# Side-chain preferences of a minibinder for RimM

Target, ribosome maturation factor RimM from Porphyromonas: MVNHIDNSQLVPYGNIRKTHGHKGNFVVTLENEALLELEPDFIFIEIDGIPVPFRVQEMSGTRDHLITAVSRVSSGEEAERLRGAKVYVLKSLYDEQVDLDNMEELSLYHLIGYSVIHSSGDQIGALSAIDESTANILLILETKEGEEIYVPFVEDWIIGLDHQKRLIELDCPLEILVLNEK

Starting minibinder, 71 residues: SEEEDEHRKFVAIAAEFANILINIFKSYIAKGGTKLTDLAIEHIEYFAEEARENGLYDLAKEIMELANKLK

A model of the two together, with the target as the first chain:
């Protein structure tokens, strides 16, 4: 059996050390205390070498120990089955926290007004704003019809920048573009 | 409305996670992976169901198809 997944999109967050209570909560021990500030909306819990995403319902604690609740884990028995599992977060979430502390965030704001085309050739619209209200930075694209589309900022999805033409080439899942349109 | 905006933000983030899971599956299969335990499959299917409930039909369908190959 292949026991590992090589995934450059994820970074280590911690490990599930033990169960907590009877309602499926568990304690995550963080790789380091700086990670306490991330506050992810989703984590990946490694099951059989596969990082499986779980929606975070609650995280609380101090230093490097977080009492954690996730969707679909609601009993002590379910939580116990995850004991010892490695926990990951998105590399993009980690990188965004670092970028907010330096000049690279200002570079994203300079792209406001650029035209955006999908790698499929579809014209999407223009980058109208940057949303920082969630843990993940979101690009707000405005279509010609005036509709707003929210697209996560993922460096790997930006496959082309042409500053002469003020053009961004974006390779995101097409479904994001359709669901956000009216 | 503010509620619709928050929902759309959540859906966009969930789509990012779904896409990453799909890439993980493709990599696992490409490296010779053939089967996952019932526990892994169970939680993958839970995530796919949540994605579908939020309107991510194509991504959820792809996750389910990949999970079925690994049962």
């Amino acid at each position: 059996m292949v026991n590992h997944i090589d995934n450059s999109q994820l970074v280590p967050y911690g490990n599930i050390r033990k169960t907590h209570g009877h309602k499926g909560n568990f304690v995550v021990t963080l790789e380091n205390e700086a990670l306490l500030e991330l506050e992810p909306d989703f984590i990946f819990i490694e099951i059989d070498g596969i990082p499986v995403p779980f929606r975070v319902q609650e995280m609380s604690g101090t230093r490097d120990h977080l009492i954690t609740a996730v969707s679909r884990v609601s009993s002590g028995e379910e939580a116990e089955r995850l004991r010892g599992a490695k926990v990951y977060v998105l590399k993009s979430l980690y990188d965004e926290q670092v970028d907010l502390d330096n000049m690279e965030e200002l570079s994203l704001y300079h792209l406001i007004g650029y035209s955006v085309i999908h790698s499929s050739g579809d014209q999407i619209g223009a980058l109208s704003a940057i949303d920082e209200s969630t843990a993940n930075i979101l690009l707000i694209l405005e279509t010609k019809e005036g509709e707003e589309i929210y697209v996560p900022f993922v460096e790997d999805w930006i496959i082309g920048l042409d500053h002469q033409k003020r053009l961004i080439e974006l390779d995101c899942p097409l479904e994001i573009l359709v669901l956000n349109e009216k | 409305s503010e509620e619709e905006d928050e929902h759309r933000k959540f859906v966009a983030i969930a789509a990012e996670f779904a896409n990453i899971l799909i890439n993980i599956f493709k990599s696992y299969i490409a490296k010779g992976g053939t089967k996952l335990t019932d526990l892994a499959i169970e939680h993958i299917e839970y995530f796919a169901e949540e994605a579908r409930e939020n309107g991510l039909y194509d991504l959820a369908k792809e996750i389910m198809e990949l999970a079925n190959k690994l049962k």

The site centered on RimM strands bearing the hydrophobic residues Phe42, Phe44, Ile47 and Ile50 through Phe54, with charged Asp48, Arg55, Arg72 and Arg81 nearby. Helices 1 and 2 of the starting binder covered this surface, while helix 1 and the start of helix 3 also reached RimM's C-terminal region. All structures and outcomes described here were computed, not measured in experiments.

Each mutant was made from the current lead, the best binder design up to that point, and compared with it.

## 1. Tyr57Gln

Binder Tyr57, in helix 3, hydrogen-bonded through its backbone to RimM Glu175. The modelled interaction was essentially unchanged, and the starting design remained the lead. Glutamine kept the bond, as expected for a contact that does not use the side chain.

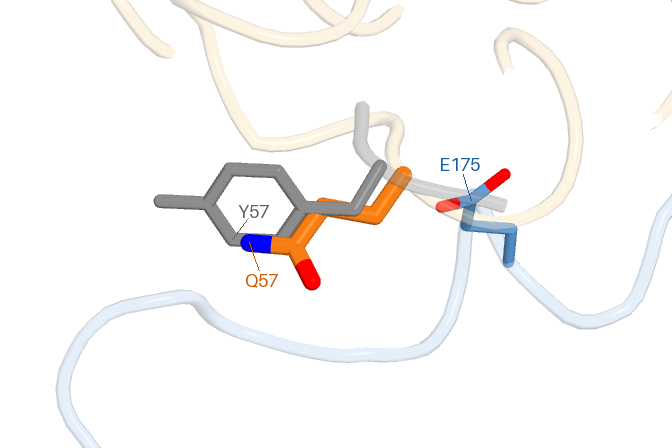
Tyr57Gln beside RimM Glu175, with the old side chain in gray, the new one in orange and target residues in blue. In every panel, a dashed line is a polar contact in that particular model; the text follows the consensus of the predictions, so the two can differ.

## 2. His43Asp

In helix 2, binder His43 lay against RimM Ile47 and Phe54. The mutant was a poorer predicted binder and was dropped. It could not be placed reliably on the target, so its contacts are unknown, but a short, charged carboxylate probably suits this hydrophobic patch badly.

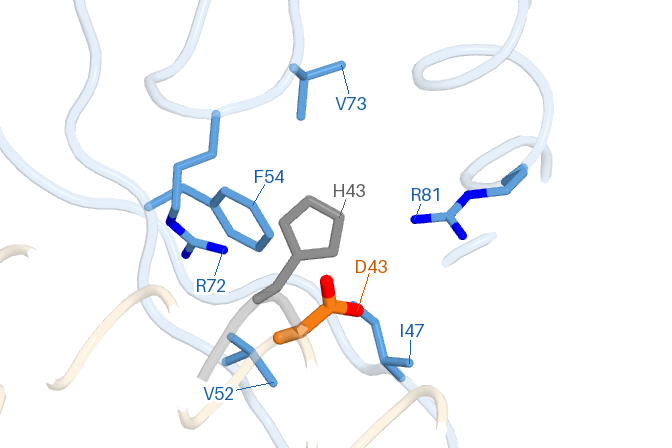
His43Asp with RimM Ile47, Val52, Phe54 and Arg72.

## 3. Arg8Lys/Ala12Val

On binder helix 1, Arg8 hydrogen-bonded to the backbone of RimM Glu148, and Ala12 rested on RimM Tyr150 and Pro152. The calculation had no real preference, and the pair was not kept. Lys8 only grazed target Asn180, while Val12 added target Ile176 to alanine's contacts. Losses elsewhere, at RimM Trp157 and Glu175, may have offset the extra packing.

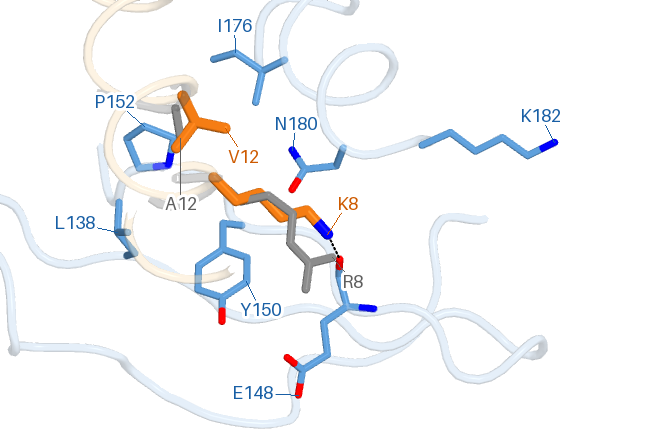
Arg8Lys/Ala12Val with RimM Glu148, Tyr150, Pro152, Ile176 and Asn180.

## 4. Phe25Leu

Binder Phe25, in helix 1, had no persistent contact with the target. With leucine the modelled interaction became far stronger, and this mutant became the current lead. Leu25 merely brushed RimM Ile50. Elsewhere, binder Glu16 traded packing against target Leu90 for a hydrogen bond to target Asn136, and binder Leu36 reached target Asp48. These small changes do not explain so large a gain; leucine may have helped the binder's own helices fit together.

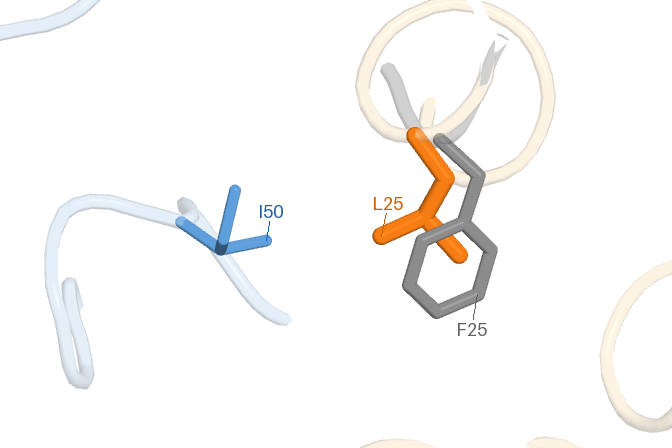
Phe25Leu near RimM Ile50.

## 5. Lys31Glu

Binder Lys31, late in helix 1, also lacked a steady partner on RimM. Reversing its charge left predicted binding about level, so lysine stayed. Glu31 touched target Val2, a contact that apparently added little.

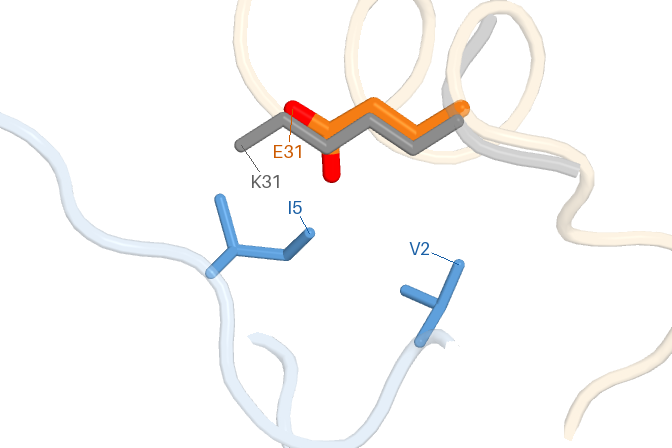
Lys31Glu with RimM Val2 and Ile5.

## 6. Thr37Ser/Leu56His

Both positions lay in binder loops. Thr37 sat against RimM Asp48 and made a backbone hydrogen bond to it, while Leu56 touched RimM Glu175. The calculation favored the pair, which was carried forward. Ser37 kept the backbone bond, and His56 had no lasting target contact. Binder Glu49 gained a salt bridge to target Arg72, while binder Arg8 and Lys9 lost contacts with RimM's C-terminal region. The bridge may have helped, but neither mutation can be credited alone.

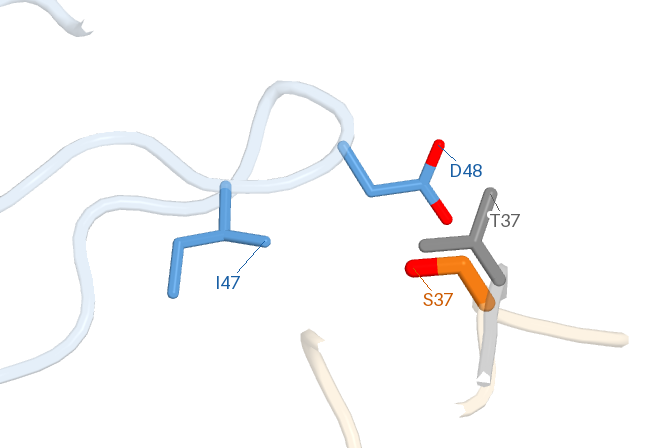
Thr37Ser with RimM Ile47 and Asp48.

## 7. Glu16Met/His43Phe

In the current lead, Glu16 of helix 1 touched RimM Leu90, and His43 still met RimM Ile47 and Phe54. The modelled interaction got weaker, and the pair was set aside. Both new side chains nevertheless reached further, Met16 to target Pro152, Val154 and Trp157, and Phe43 to target Val73 and Leu82. The binder shifted, taking its Ala14 off RimM Phe42 and its Ile20 off RimM Gln9. The added hydrophobic contact may have come at the expense of the overall fit.

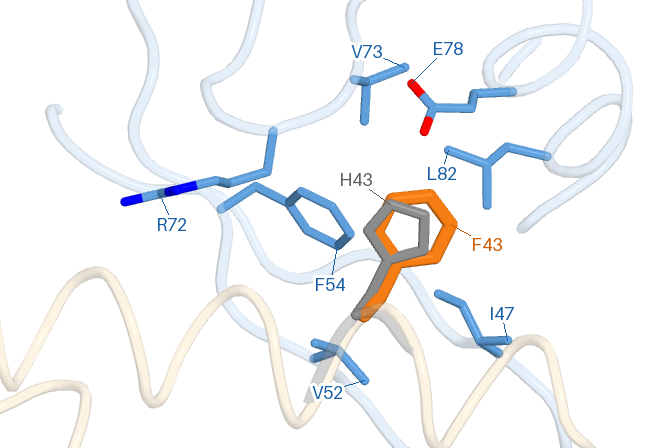
His43Phe with RimM Ile47, Phe54, Val73 and Leu82, the old binder superimposed on the new pose.

## 8. Ala40Phe/His43Gln

Binder Ala40 and His43, a turn apart in helix 2, both touched RimM Ile47, and the histidine also met RimM Phe54. This mutant was a far poorer predicted binder and was discarded. No dependable bound arrangement emerged. Phenylalanine may have crowded the space around alanine, and glutamine lacks histidine's flat ring, but their effects cannot be separated.

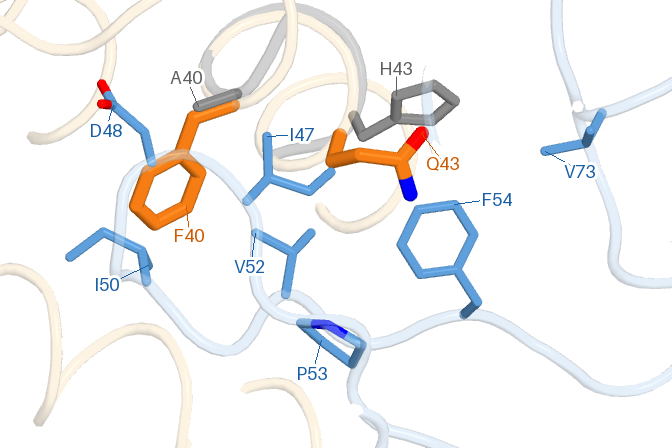
Ala40Phe/His43Gln overlaid on the earlier design's pose, with RimM Ile47, Ile50, Val52 and Phe54.

## 9. Ile24Phe

Ile24, in binder helix 1, leaned on RimM Ile50 and Pro51. Phenylalanine was neither favored nor disfavored by the calculation, and the lead stood. The ring kept target Pro51 and exchanged target Ile50 for Ile5 and Leu10, while binder Leu25 settled against target Ile50. One set of hydrophobic contacts seems to have replaced another.

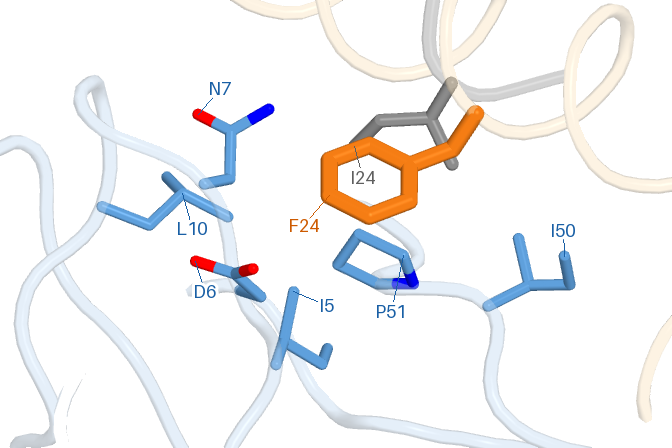
Ile24Phe with RimM Ile5, Leu10, Ile50 and Pro51.

## 10. Ile24Ala

The same binder isoleucine, over RimM Ile50 and Pro51, was shortened to alanine. Predicted binding hardly moved, and isoleucine was retained. Ala24 reached only target Pro51, with binder Leu25 again covering target Ile50. Tolerance of both a larger and a smaller residue suggests that size matters little here.

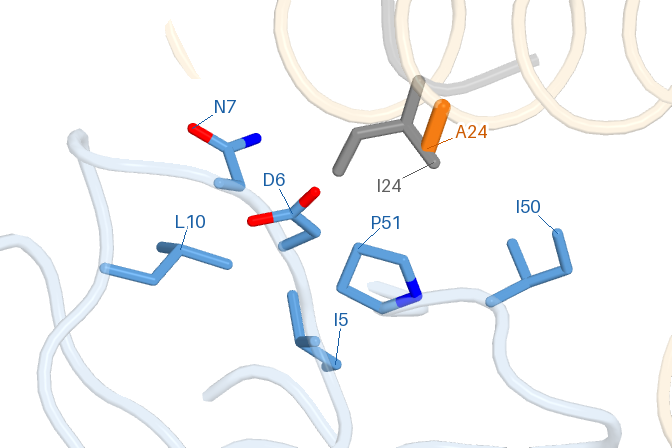
Ile24Ala with RimM Ile5, Leu10, Ile50 and Pro51.

## 11. Glu50Arg

Binder Glu50, in helix 2, lay along RimM Arg55 and formed a salt bridge with it. The modelled interaction became much weaker, so glutamate stayed. Arg50 found no stable partner. The salt bridge from binder Glu42 to target Arg81 also disappeared, as did the contact of binder Phe47 with target Phe42. The likely cause was a positive charge placed where it would repel RimM's arginine.

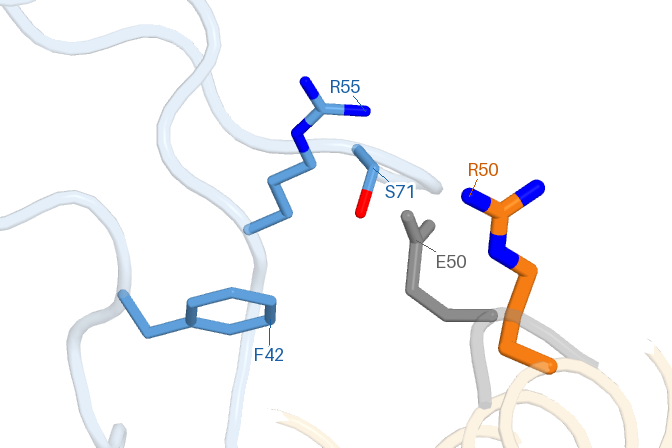
Glu50Arg with RimM Phe42, Arg55 and Ser71.

## 12. Phe10Trp/Glu16Ile

On binder helix 1, Phe10 contacted RimM Asp41, Phe42 and Arg55, and Glu16 touched RimM Leu90. The calculation disfavored the pair, and it was not kept. Trp10 had the same partners as phenylalanine, but Ile16 made no steady target contact, and binder Ala14 left target Phe42. Either the bulkier ring or the loss of glutamate could have been responsible.

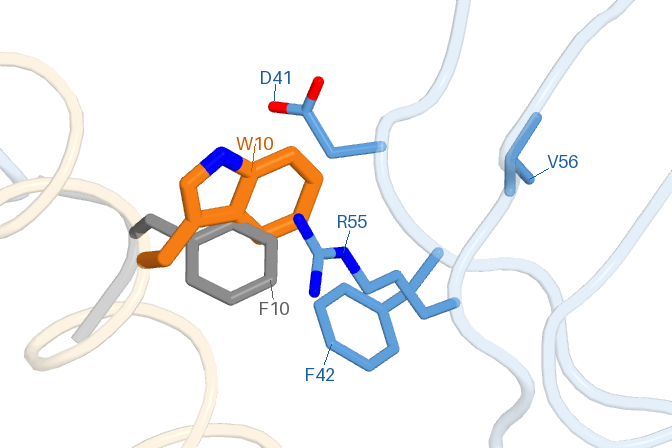
Phe10Trp with RimM Asp41, Phe42 and Arg55, the old binder superimposed on the new pose.

## 13. Ala14Glu

Binder Ala14, in helix 1, rested against RimM Phe42. Glutamate made a poorer predicted binder, leaving the lead unchanged. Glu14 still touched that ring, but binder Glu50 and Glu53 lost their salt bridges to target Arg55 and Arg72, respectively. A longer, charged side chain probably fitted the aromatic surface poorly and disturbed helix 2.

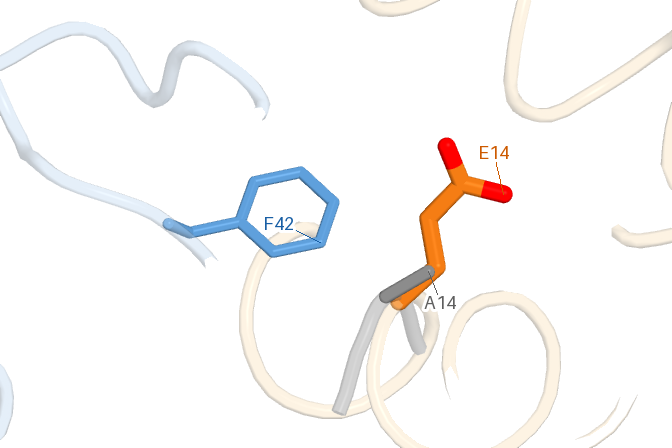
Ala14Glu beside RimM Phe42.

## 14. Glu49Phe

Glu49, in binder helix 2, formed a salt bridge with RimM Arg72. The mutation weakened the modelled interaction and was dropped. Phe49 did not engage the target consistently, and binder Glu53 also lost its bridge to the same arginine. A new hydrogen bond from binder Glu50 to target Ser71 apparently could not make up for the missing charge pairing.

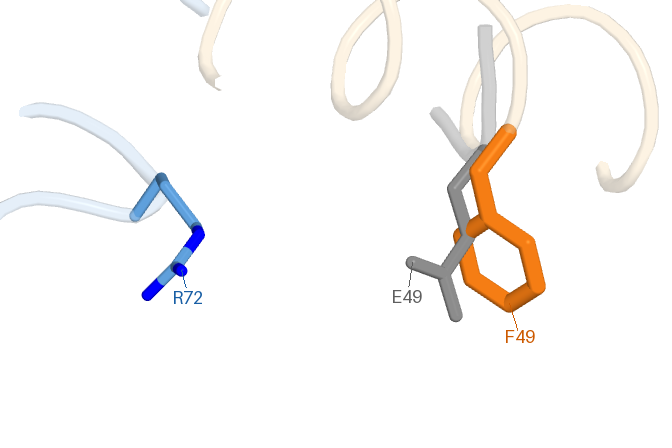
Glu49Phe near RimM Arg72.

## 15. Ala40Tyr

Binder Ala40, which touched RimM Ile47, was now changed alone. Tyrosine was disfavored by the calculation, and alanine remained. Tyr40 contacted target Ile47, Ile50 and Val52 and hydrogen-bonded to the backbone of target Pro51. However, binder Ile24 and Leu36 came away from RimM Ile50, and binder Ser37 lost its backbone bond to RimM Asp48. The ring seems to have displaced its neighbors, consistent with the mutant containing Ala40Phe.

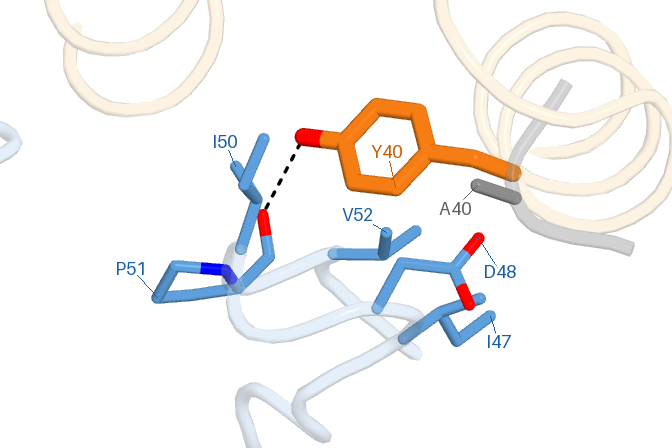
Ala40Tyr with RimM Ile47, Asp48, Ile50, Pro51 and Val52.

## 16. Phe17Thr

Binder Phe17, midway along helix 1, spread across RimM Phe42, Ile43, Phe44, Pro53 and Leu90. The threonine mutant was a better predicted binder and became the current lead. Thr17 retained target Phe42, Phe44 and Pro53. Nearby, binder Ile13 reached target Asp41, binder Glu16 hydrogen-bonded to target Ser92, and binder Ile20 met target Leu10. The smaller residue may have let helix 1 settle more closely, outweighing the salt bridges lost by binder Glu42 and Glu53 and the loss of binder His43's contact with target Ile47.

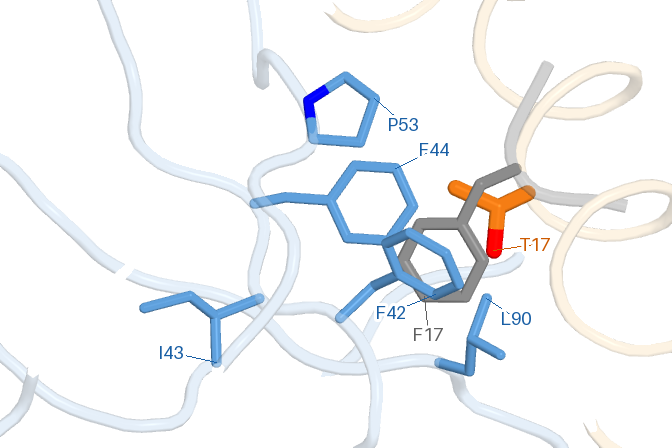
Phe17Thr with RimM Phe42, Ile43, Phe44, Pro53 and Leu90.

## The final design and what RimM wants

The best design overall carried Phe17Thr/Phe25Leu/Thr37Ser/Leu56His. It was a far better predicted binder than the start, and its interface was modelled with confidence.

Final sequence: SEEEDEHRKFVAIAAETANILINILKSYIAKGGTKLSDLAIEHIEYFAEEARENGHYDLAKEIMELANKLK

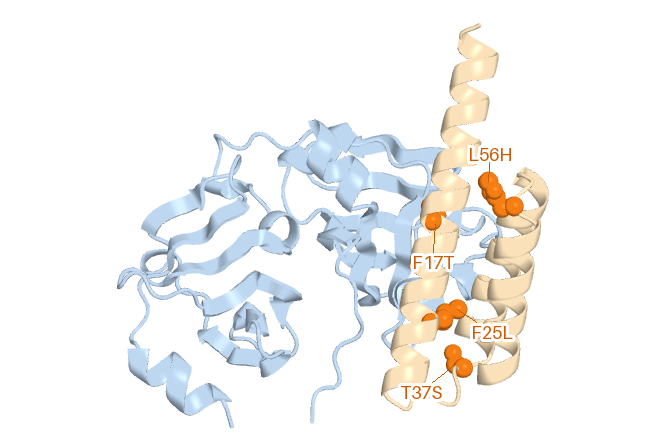
The final complex, with RimM in pale blue, the binder in pale orange and side chains that differ from the start as orange spheres.

The predictions favored a largely hydrophobic binder face over RimM's strands, formed by Phe10, Ile13, Ile20, Leu21, Leu36, Leu39, Ile44 and Phe47, though most of these were never varied. Within that face they preferred small residues: alanine at 14 and 40, and threonine over phenylalanine at 17. Leucine was strongly preferred to phenylalanine at 25 despite little target contact, whereas positions 24, 31 and 57 tolerated the changes tried.

Among polar contacts, the calculation favored binder Glu49 and Glu50 opposite RimM Arg72 and Arg55. Every lead also kept binder His43 against target Phe54, binder Glu16, and a backbone hydrogen bond from binder position 37 to target Asp48. The predictions argued against a positive charge at binder position 50, a carboxylate at 14 or 43, and an aromatic ring at 49 or 40, even though tyrosine at 40 added contacts of its own.